Target, diphthamide biosynthesis protein 4 from Malassezia: MDHDAYAVLGVEPTDSASVIRAAYLRLARQYHPDKAGASYEAERMQHIVRAYETLYDPASRAAYDQRRRQGRAEIRVAETVSVDDMDMDEDTMQFVYPCRCGQMYAVAADAIVQGTRYVACAGCSETIHIMLDDEA

Starting design, a 71-residue minibinder: QERFEKLKRLFPIAADIFEEYLRRNPGNEVIAQRIVERYEEGMREALKKKDPKDVALVLIRVAAALKRLSQ

Predicted complex (target, then binder):
């Protein structure tokens, strides 16, 4: 699962190359196997290295930014729905919302707790954006 | 740390997120505890009404607030 490279390094897409490099070096020191022990999150260090390889080179960064912009444009959000307006299926502990295709958007409450905010309809693949009032 | 154990019984999902936040941000326990305390009354109200949606909404808001602090 690929994550947004800027989010992996904890920087903004508008940050300069020097800020990005500083963030990478800080994370590399924090998650380096020598300091964290043998059983720490080697997968996370791999994500950090991969993110920096994408953003280190200006050409690679420009291509990533263009792909990222295209990906945002390609994610059609049919509707922004407040979580307060969704119903809850108490048997499954899922928030549900009707899709215009006749099926339902469904998302587990614990997924929303963990940060999920985009839900695709299983029937038609239309996507809604879930809004929390205190996030607006 | 009696409040944290009480929270674990009432908010297992929030407890997991709270523990992950503390693991990543040692020393921020006071601020995280204040956020939990702010939502504790709302959780008690939702539990009295036995409203699973309101319980889930409180948990979602606590988790969102803790994530904002980790920024």
């Amino acid at each position: 699962m690929d994550h947004d490279a800027y989010a992996v390094l904890g920087v903004e897409p508008t940050d300069s190359a020097s800020v990005i490099r500083a963030a990478y070096l800080r994370l590399a020191r924090q998650y380096h196997p020598d300091k964290a022990g043998a059983s720490y999150e080697a997968e996370r260090m791999q994500h950090i290295v991969r993110a920096y390889e994408t953003l280190y080179d200006p050409a690679s960064r420009a291509a990533y930014d263009q792909r990222r912009r295209q990906g945002r444009a390609e994610i059609r959000v049919a509707e922004t729905v407040s979580v307060d307006d969704m119903d809850m299926d108490e048997d499954t502990m899922q928030f549900v919302y009707p899709c215009r295709c006749g099926q339902m958007y469904a998302v587990a409450a614990d997924a929303i707790v963990q940060g999920t905010r985009y839900v695709a309809c299983a029937g038609c693949s239309e996507t809604i954006h879930i809004m929390l009032d205190d996030e607006a | 740390q009696e409040r944290f154990e009480k929270l674990k019984r009432l908010f297992p999902i929030a407890a997991d997120i709270f523990e992950e936040y503390l693991r990543r941000n040692p020393g921020n326990e006071v601020i995280a505890q204040r956020i939990v305390e702010r939502y504790e009354e709302g959780m008690r109200e939702a539990l009295k009404k036995k409203d699973p949606k309101d319980v889930a909404l409180v948990l979602i808001r606590v988790a969102a607030a803790l994530k904002r602090l980790s920024q």

The site combined a hydrophobic patch, formed by the target's V83, M88, F95, I112, V113 and L132, with acidic neighbours such as D84, E90 and D110. The binder's third helix lay across it, placing A56, L57, I60 and A63 on the nonpolar surface, while I13 and I17 of its first helix met the target's V113. All structures and binding outcomes described here were computed, and none was measured.

The first candidate carried L7→V, and its predicted affinity exceeded that of the starting design. L7, in helix 1, had made no consistent contact, whereas the shorter, branched valine rested against the target's M93. Nearby, the binder's R3 reached the target's E90, K6 hydrogen-bonded to the backbone of D91, and L10 met A109. The smaller side chain may have let this stretch of helix settle closer. This candidate became the working design.

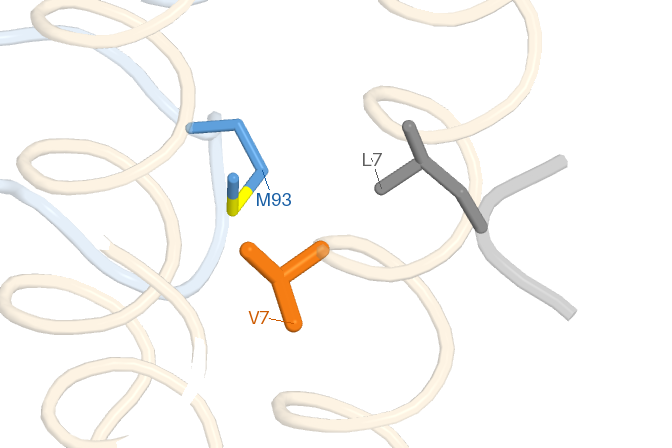
L7→V beside the target's M93, with the old side chain in gray, the new one in orange and the target in blue. Dashes in these pictures mark polar contacts in a single prediction; the text follows the consensus of the predictions, so the two can differ.

By the model's reckoning, the candidate combining K6→F, K53→Q and A64→V was a weaker binder than the working design. F6 touched the target's M88 and E90 but could not supply lysine's hydrogen bond to D91. In helix 3, K53 had bonded to the backbone of the target's D84 and M86 while lying against M88 and F95; glutamine kept only M86 and M88. V64 merely grazed the target. The binder also moved, undoing the new contacts of its R3, V7 and L10, and no single swap could be blamed.

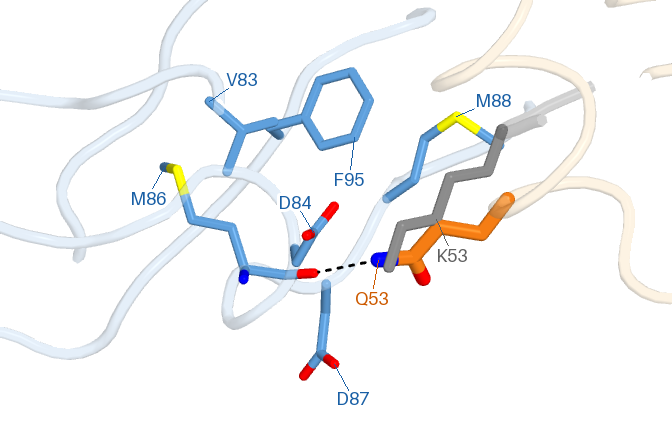
K53→Q among the target's D84, M86, M88 and F95.

With R3→A, the binder was expected to hold the target about as strongly. The arginine in helix 1 had formed a salt bridge with the target's E90, and alanine still touched that residue without the charge pairing. Surface salt bridges compete with water and often contribute little, which may have applied here. The working design kept R3.

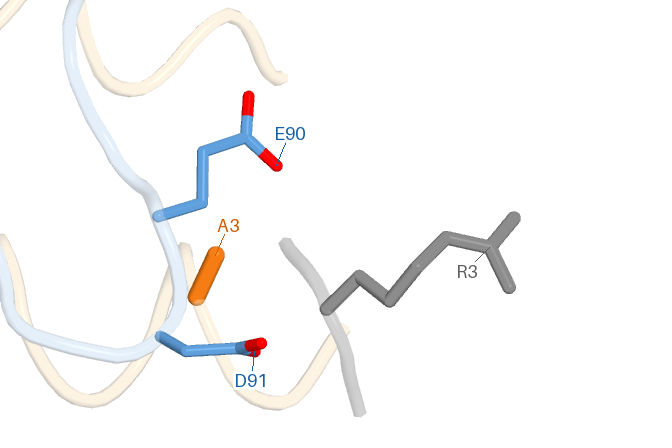
R3→A near the target's E90 and D91.

The predicted consequence of R68→K was essentially preserved binding. Near the end of helix 3, R68 had paired with the target's E135, while lysine only brushed D134. That particular salt bridge appeared dispensable, but the swap offered no advantage and was left behind.

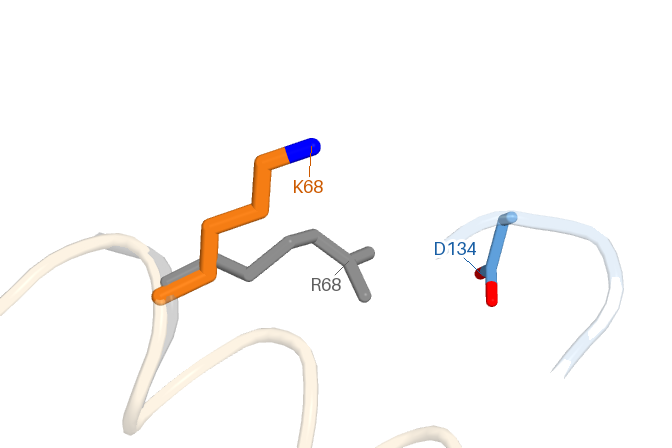
R68→K near the target's D134.

The modelled affinity conferred by P52→T, K53→N and R68→D together fell far below that of the working design, and no reliable complex emerged. The binder's P52 had rested on the target's E90, next to the backbone bonds made by K53. Asparagine was probably too short to reproduce lysine's reach, and aspartate put a negative charge where arginine had faced E135. Any or all of the swaps could have been responsible.

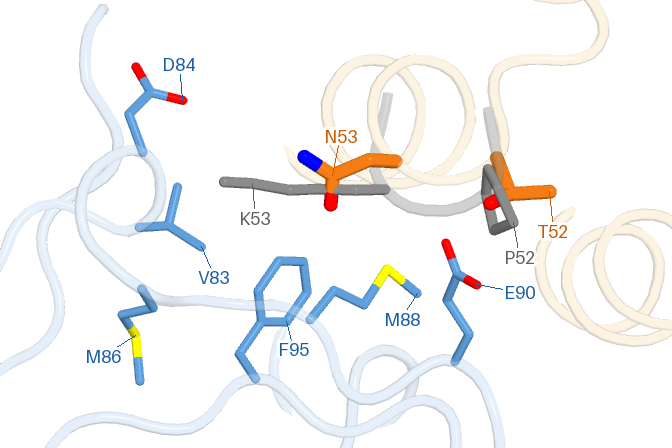
K53→N and P52→T, with the target's D84, M86, M88, E90 and F95.

The model judged the A63→R variant a far weaker binder and could not place it with confidence. A63, in helix 3, had set its methyl group against the target's V113. A long, charged side chain presumably found neither room nor a suitable partner at that close nonpolar contact.

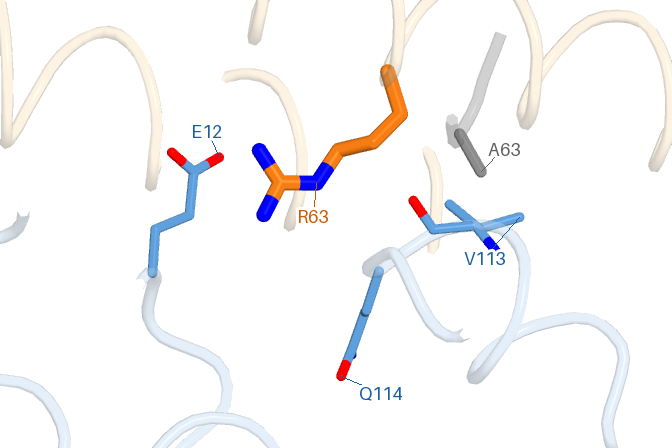
A63→R, with the target's E12, V113 and Q114.

Given Y21→V, R24→A and R68→Y together, the binder was predicted to bind more strongly. Y21 in helix 1 had had no regular partner, while R24 and R68 had formed salt bridges with the target's D15 and E135. None of the replacements made a lasting contact, so the contacts did not explain the gain, nor could it be assigned to one swap. Those peripheral bridges were evidently not essential, and all three swaps entered the working design.

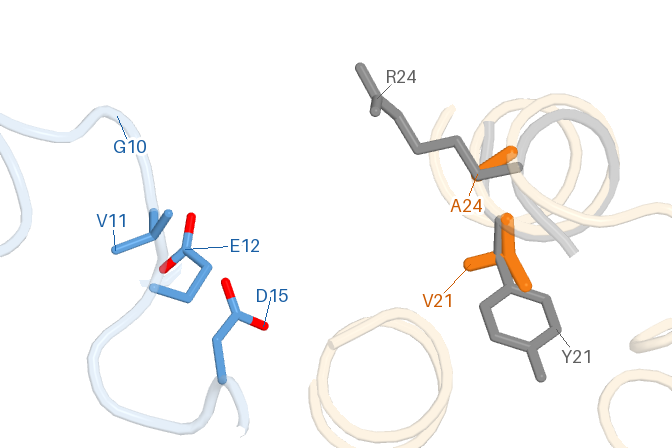
R24→A and Y21→V near the target's G10, V11, E12 and D15.

For A64→Y, the computed result was greatly weakened binding. Alanine in helix 3 had only skimmed the target's R117 and L132, and tyrosine pressed against L132 more fully. However, the binder's D51 now lay close to the like-charged E90 of the target. The bulky ring may have disturbed the seating of the helix, costing more than its added contact repaid.

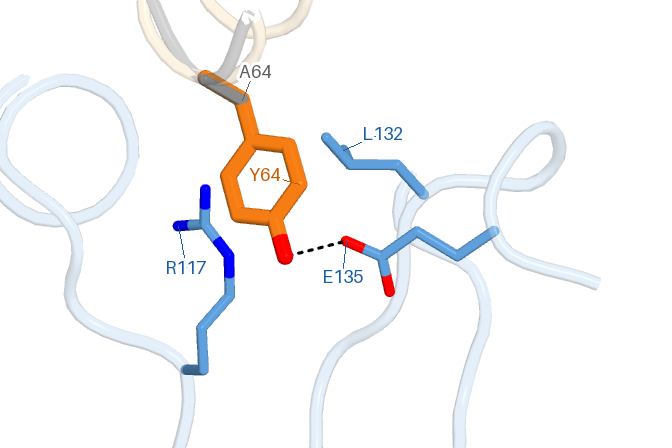
A64→Y, with the target's R117, L132 and E135.

R3→A, tried on the updated working design, gave a predicted affinity that roughly equalled it. Alanine again kept contact with the target's E90 while giving up the salt bridge, and the binder's L10 picked up the target's V113. The swap was not adopted.

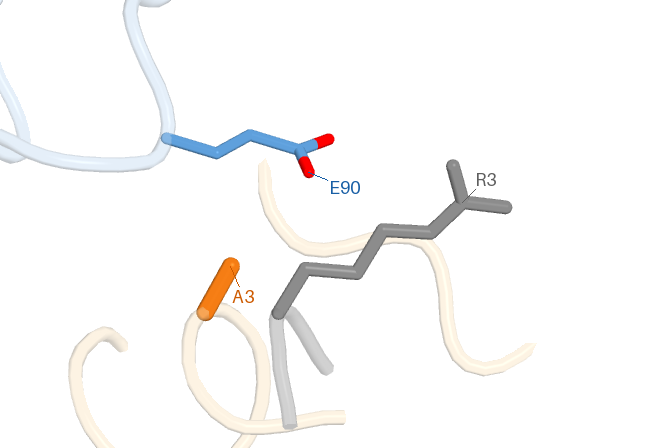
R3→A beside the target's E90.

In the model's estimate, the P52→R variant bound far more weakly than the working design. Proline had lain against the target's E90, so arginine might have seemed a natural partner, yet no credible binding arrangement was found. The compact, rigid ring may have shaped the start of helix 3 in a way that neither arginine nor the earlier threonine could, although threonine had not been tested alone.

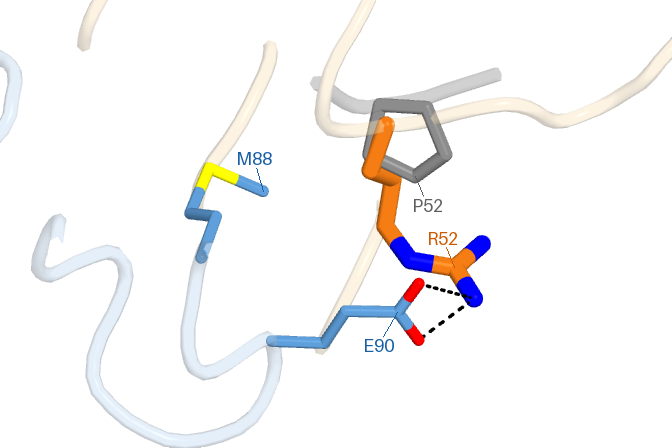
P52→R near the target's M88 and E90.

Altered by A56→Y, the binder was expected to bind less strongly. Alanine in helix 3 had touched the target's F95; tyrosine also reached M88, A109 and V113 and hydrogen-bonded to D110. In exchange, the binder lost the contacts of K6 with D91, V7 with M93 and L10 with A109, and its D51 again approached the target's E90. The ring seemed to win its own contacts by displacing those of helix 1.

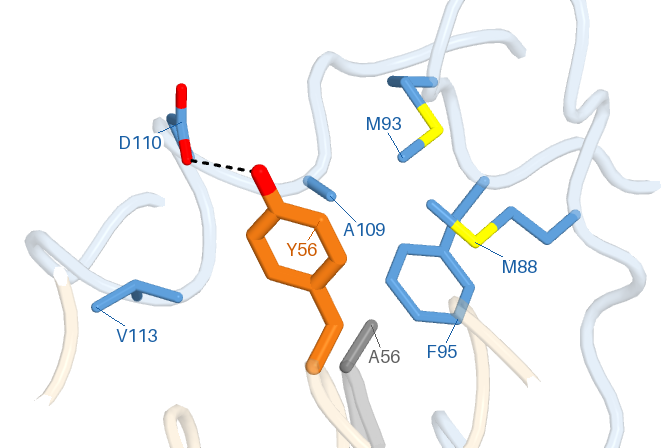
A56→Y among the target's M88, M93, F95, A109, D110 and V113.

The predicted effect of L10→N was a severe loss of binding, with no dependable docking of the two chains. L10, in helix 1, had leaned on the target's A109 and D110. Asparagine is polar, is costly to bury without hydrogen-bond partners and favours helices less than leucine does, so the position probably needed a nonpolar side chain.

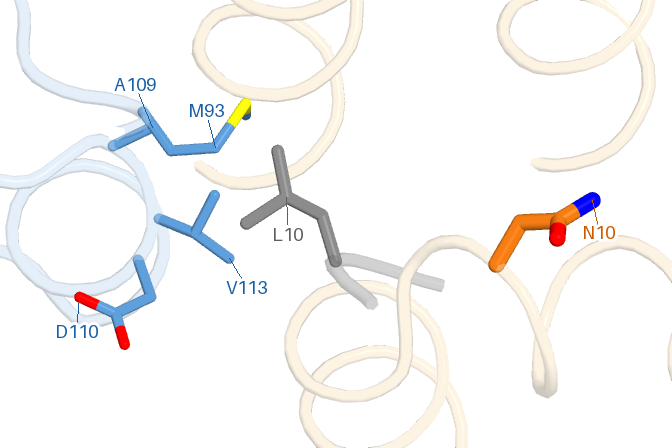
L10→N, with the target's M93, A109, D110 and V113.

The computed affinity of the candidate bearing V7→I, I17→M and R61→A trailed that of the working design by a wide margin, and its placement was uncertain. V7 and I17 had rested on the target's M93 and V113. R61, in helix 3, had formed a salt bridge with the target's D84 and a hydrogen bond to the backbone of D133. Removing that polar link was a plausible cause, but the altered hydrophobic shapes could equally have mattered.

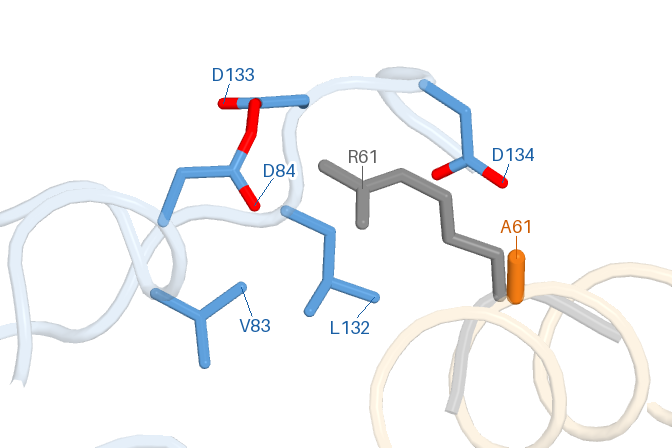
R61→A, with the target's D84, L132 and D133.

By the model's reckoning, the K53→R variant was about as good a binder as the working design. Arginine retained the hydrogen bonds to the backbone of the target's D84 and M86 and the contact with M88, though not that with F95. A long, positive hydrogen-bond donor seemed to be what the position required. The binder's D51 drew near the target's E90 here too, so that approach alone was unlikely to explain the earlier losses. Lysine stayed.

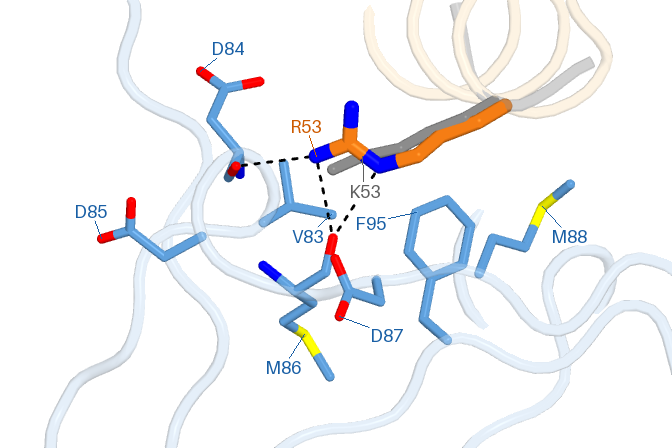
K53→R among the target's D84, M86, M88 and F95.

With A63→L, the binder was predicted to bind much less strongly. Leucine still touched the target's V113, but the binder shifted. Its Y39 found the target's D134 and its A56 found M88, while L10 lost A109 and both L10 and I13 lost D110. Since a nonpolar replacement fared as poorly as arginine had, size was the likelier constraint at position 63.

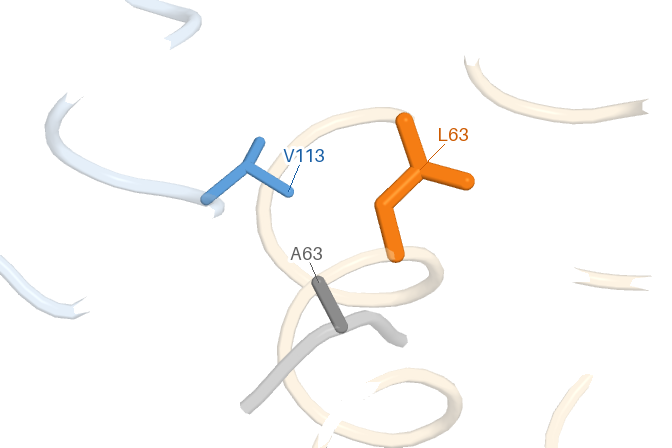
A63→L against the target's V113.

The modelled consequence of R38→Y was strengthened binding. Position 38 lay in the binder's helix 2, and neither arginine nor tyrosine engaged the target consistently. The contacts offered no explanation, although an indirect effect on the binder's own fold was possible. The swap was carried into the working design.

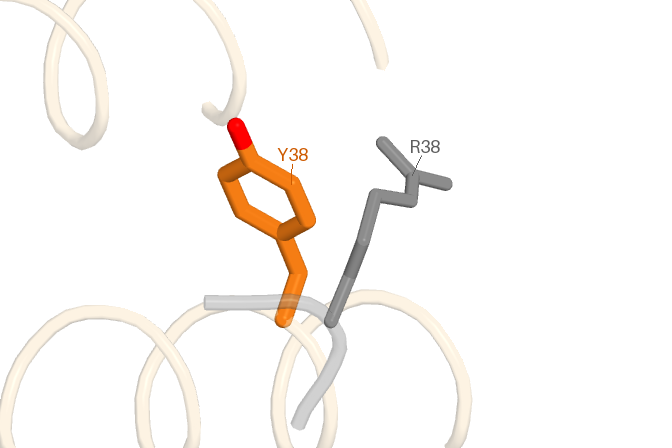
R38→Y, with no target residue close enough to be drawn.

On this background, the predicted affinity conferred by R3→A fell far short of the working design's. Alanine once more exchanged the salt bridge with the target's E90 for simple contact, but this time the binder moved and its K6 no longer lay against the target's D91. The same bridge had been lost harmlessly twice, so its removal was not a sufficient explanation. The tolerance of position 3 apparently depended on the rest of the sequence, and R3 was retained.

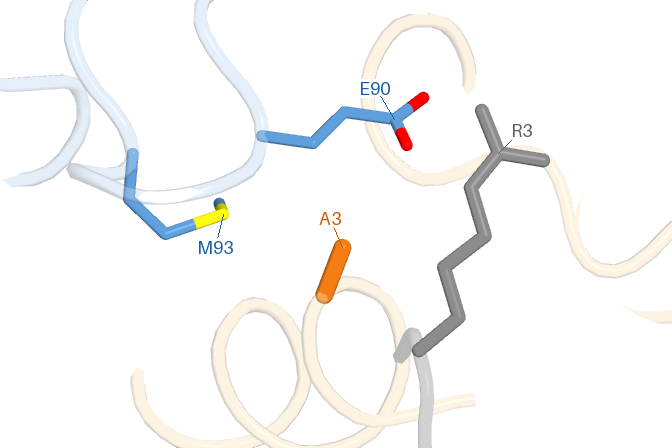
R3→A, with the target's E90 and M93.

The best design overall therefore carried L7→V, Y21→V, R24→A, R38→Y and R68→Y. It was predicted to bind far better than the starting design, through a confidently modelled interface.

Final design: QERFEKVKRLFPIAADIFEEVLRANPGNEVIAQRIVEYYEEGMREALKKKDPKDVALVLIRVAAALKYLSQ

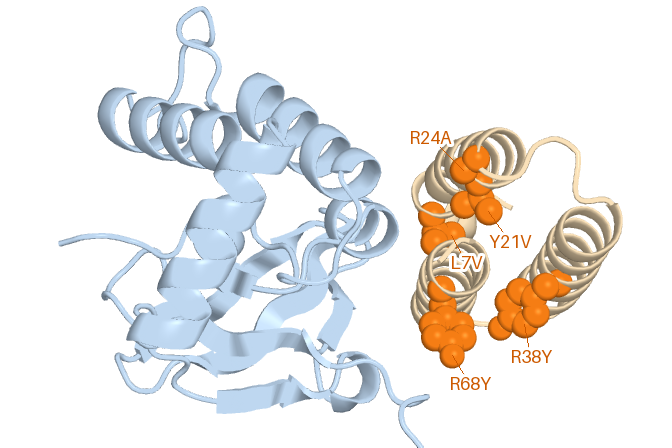
The whole final complex, with the target in pale blue, the binder in pale orange and the side chains that differ from the start as orange spheres.

The predictions favoured a binder whose third helix fitted closely over the target's hydrophobic patch. L57 covered the target's V83 and F95, and I60 met F95, I112, V113 and L132, though neither position was varied. Around them, binder positions 56, 63 and 64 did best as alanine, and position 52 as proline. Helix 1 supplied further nonpolar contact, with valine at 7 against the target's M93, leucine at 10 against M93, A109, D110 and V113, and I13 and I17 alongside.

At the polar rim, the predictions favoured lysine or arginine at binder position 53 to reach the backbone of the target's D84 and M86. Arginine at 3, facing the target's E90, was the safer choice, and the binder's K6 and R61, paired with D91 and D84, were worth keeping, although they were only changed alongside other swaps. Salt bridges from positions 24 and 68 were expendable. The changes to avoid were bulk at the close-fitting alanines, arginine at 52, a polar residue at 10, and new contacts gained at the expense of helix 1's hold on the target.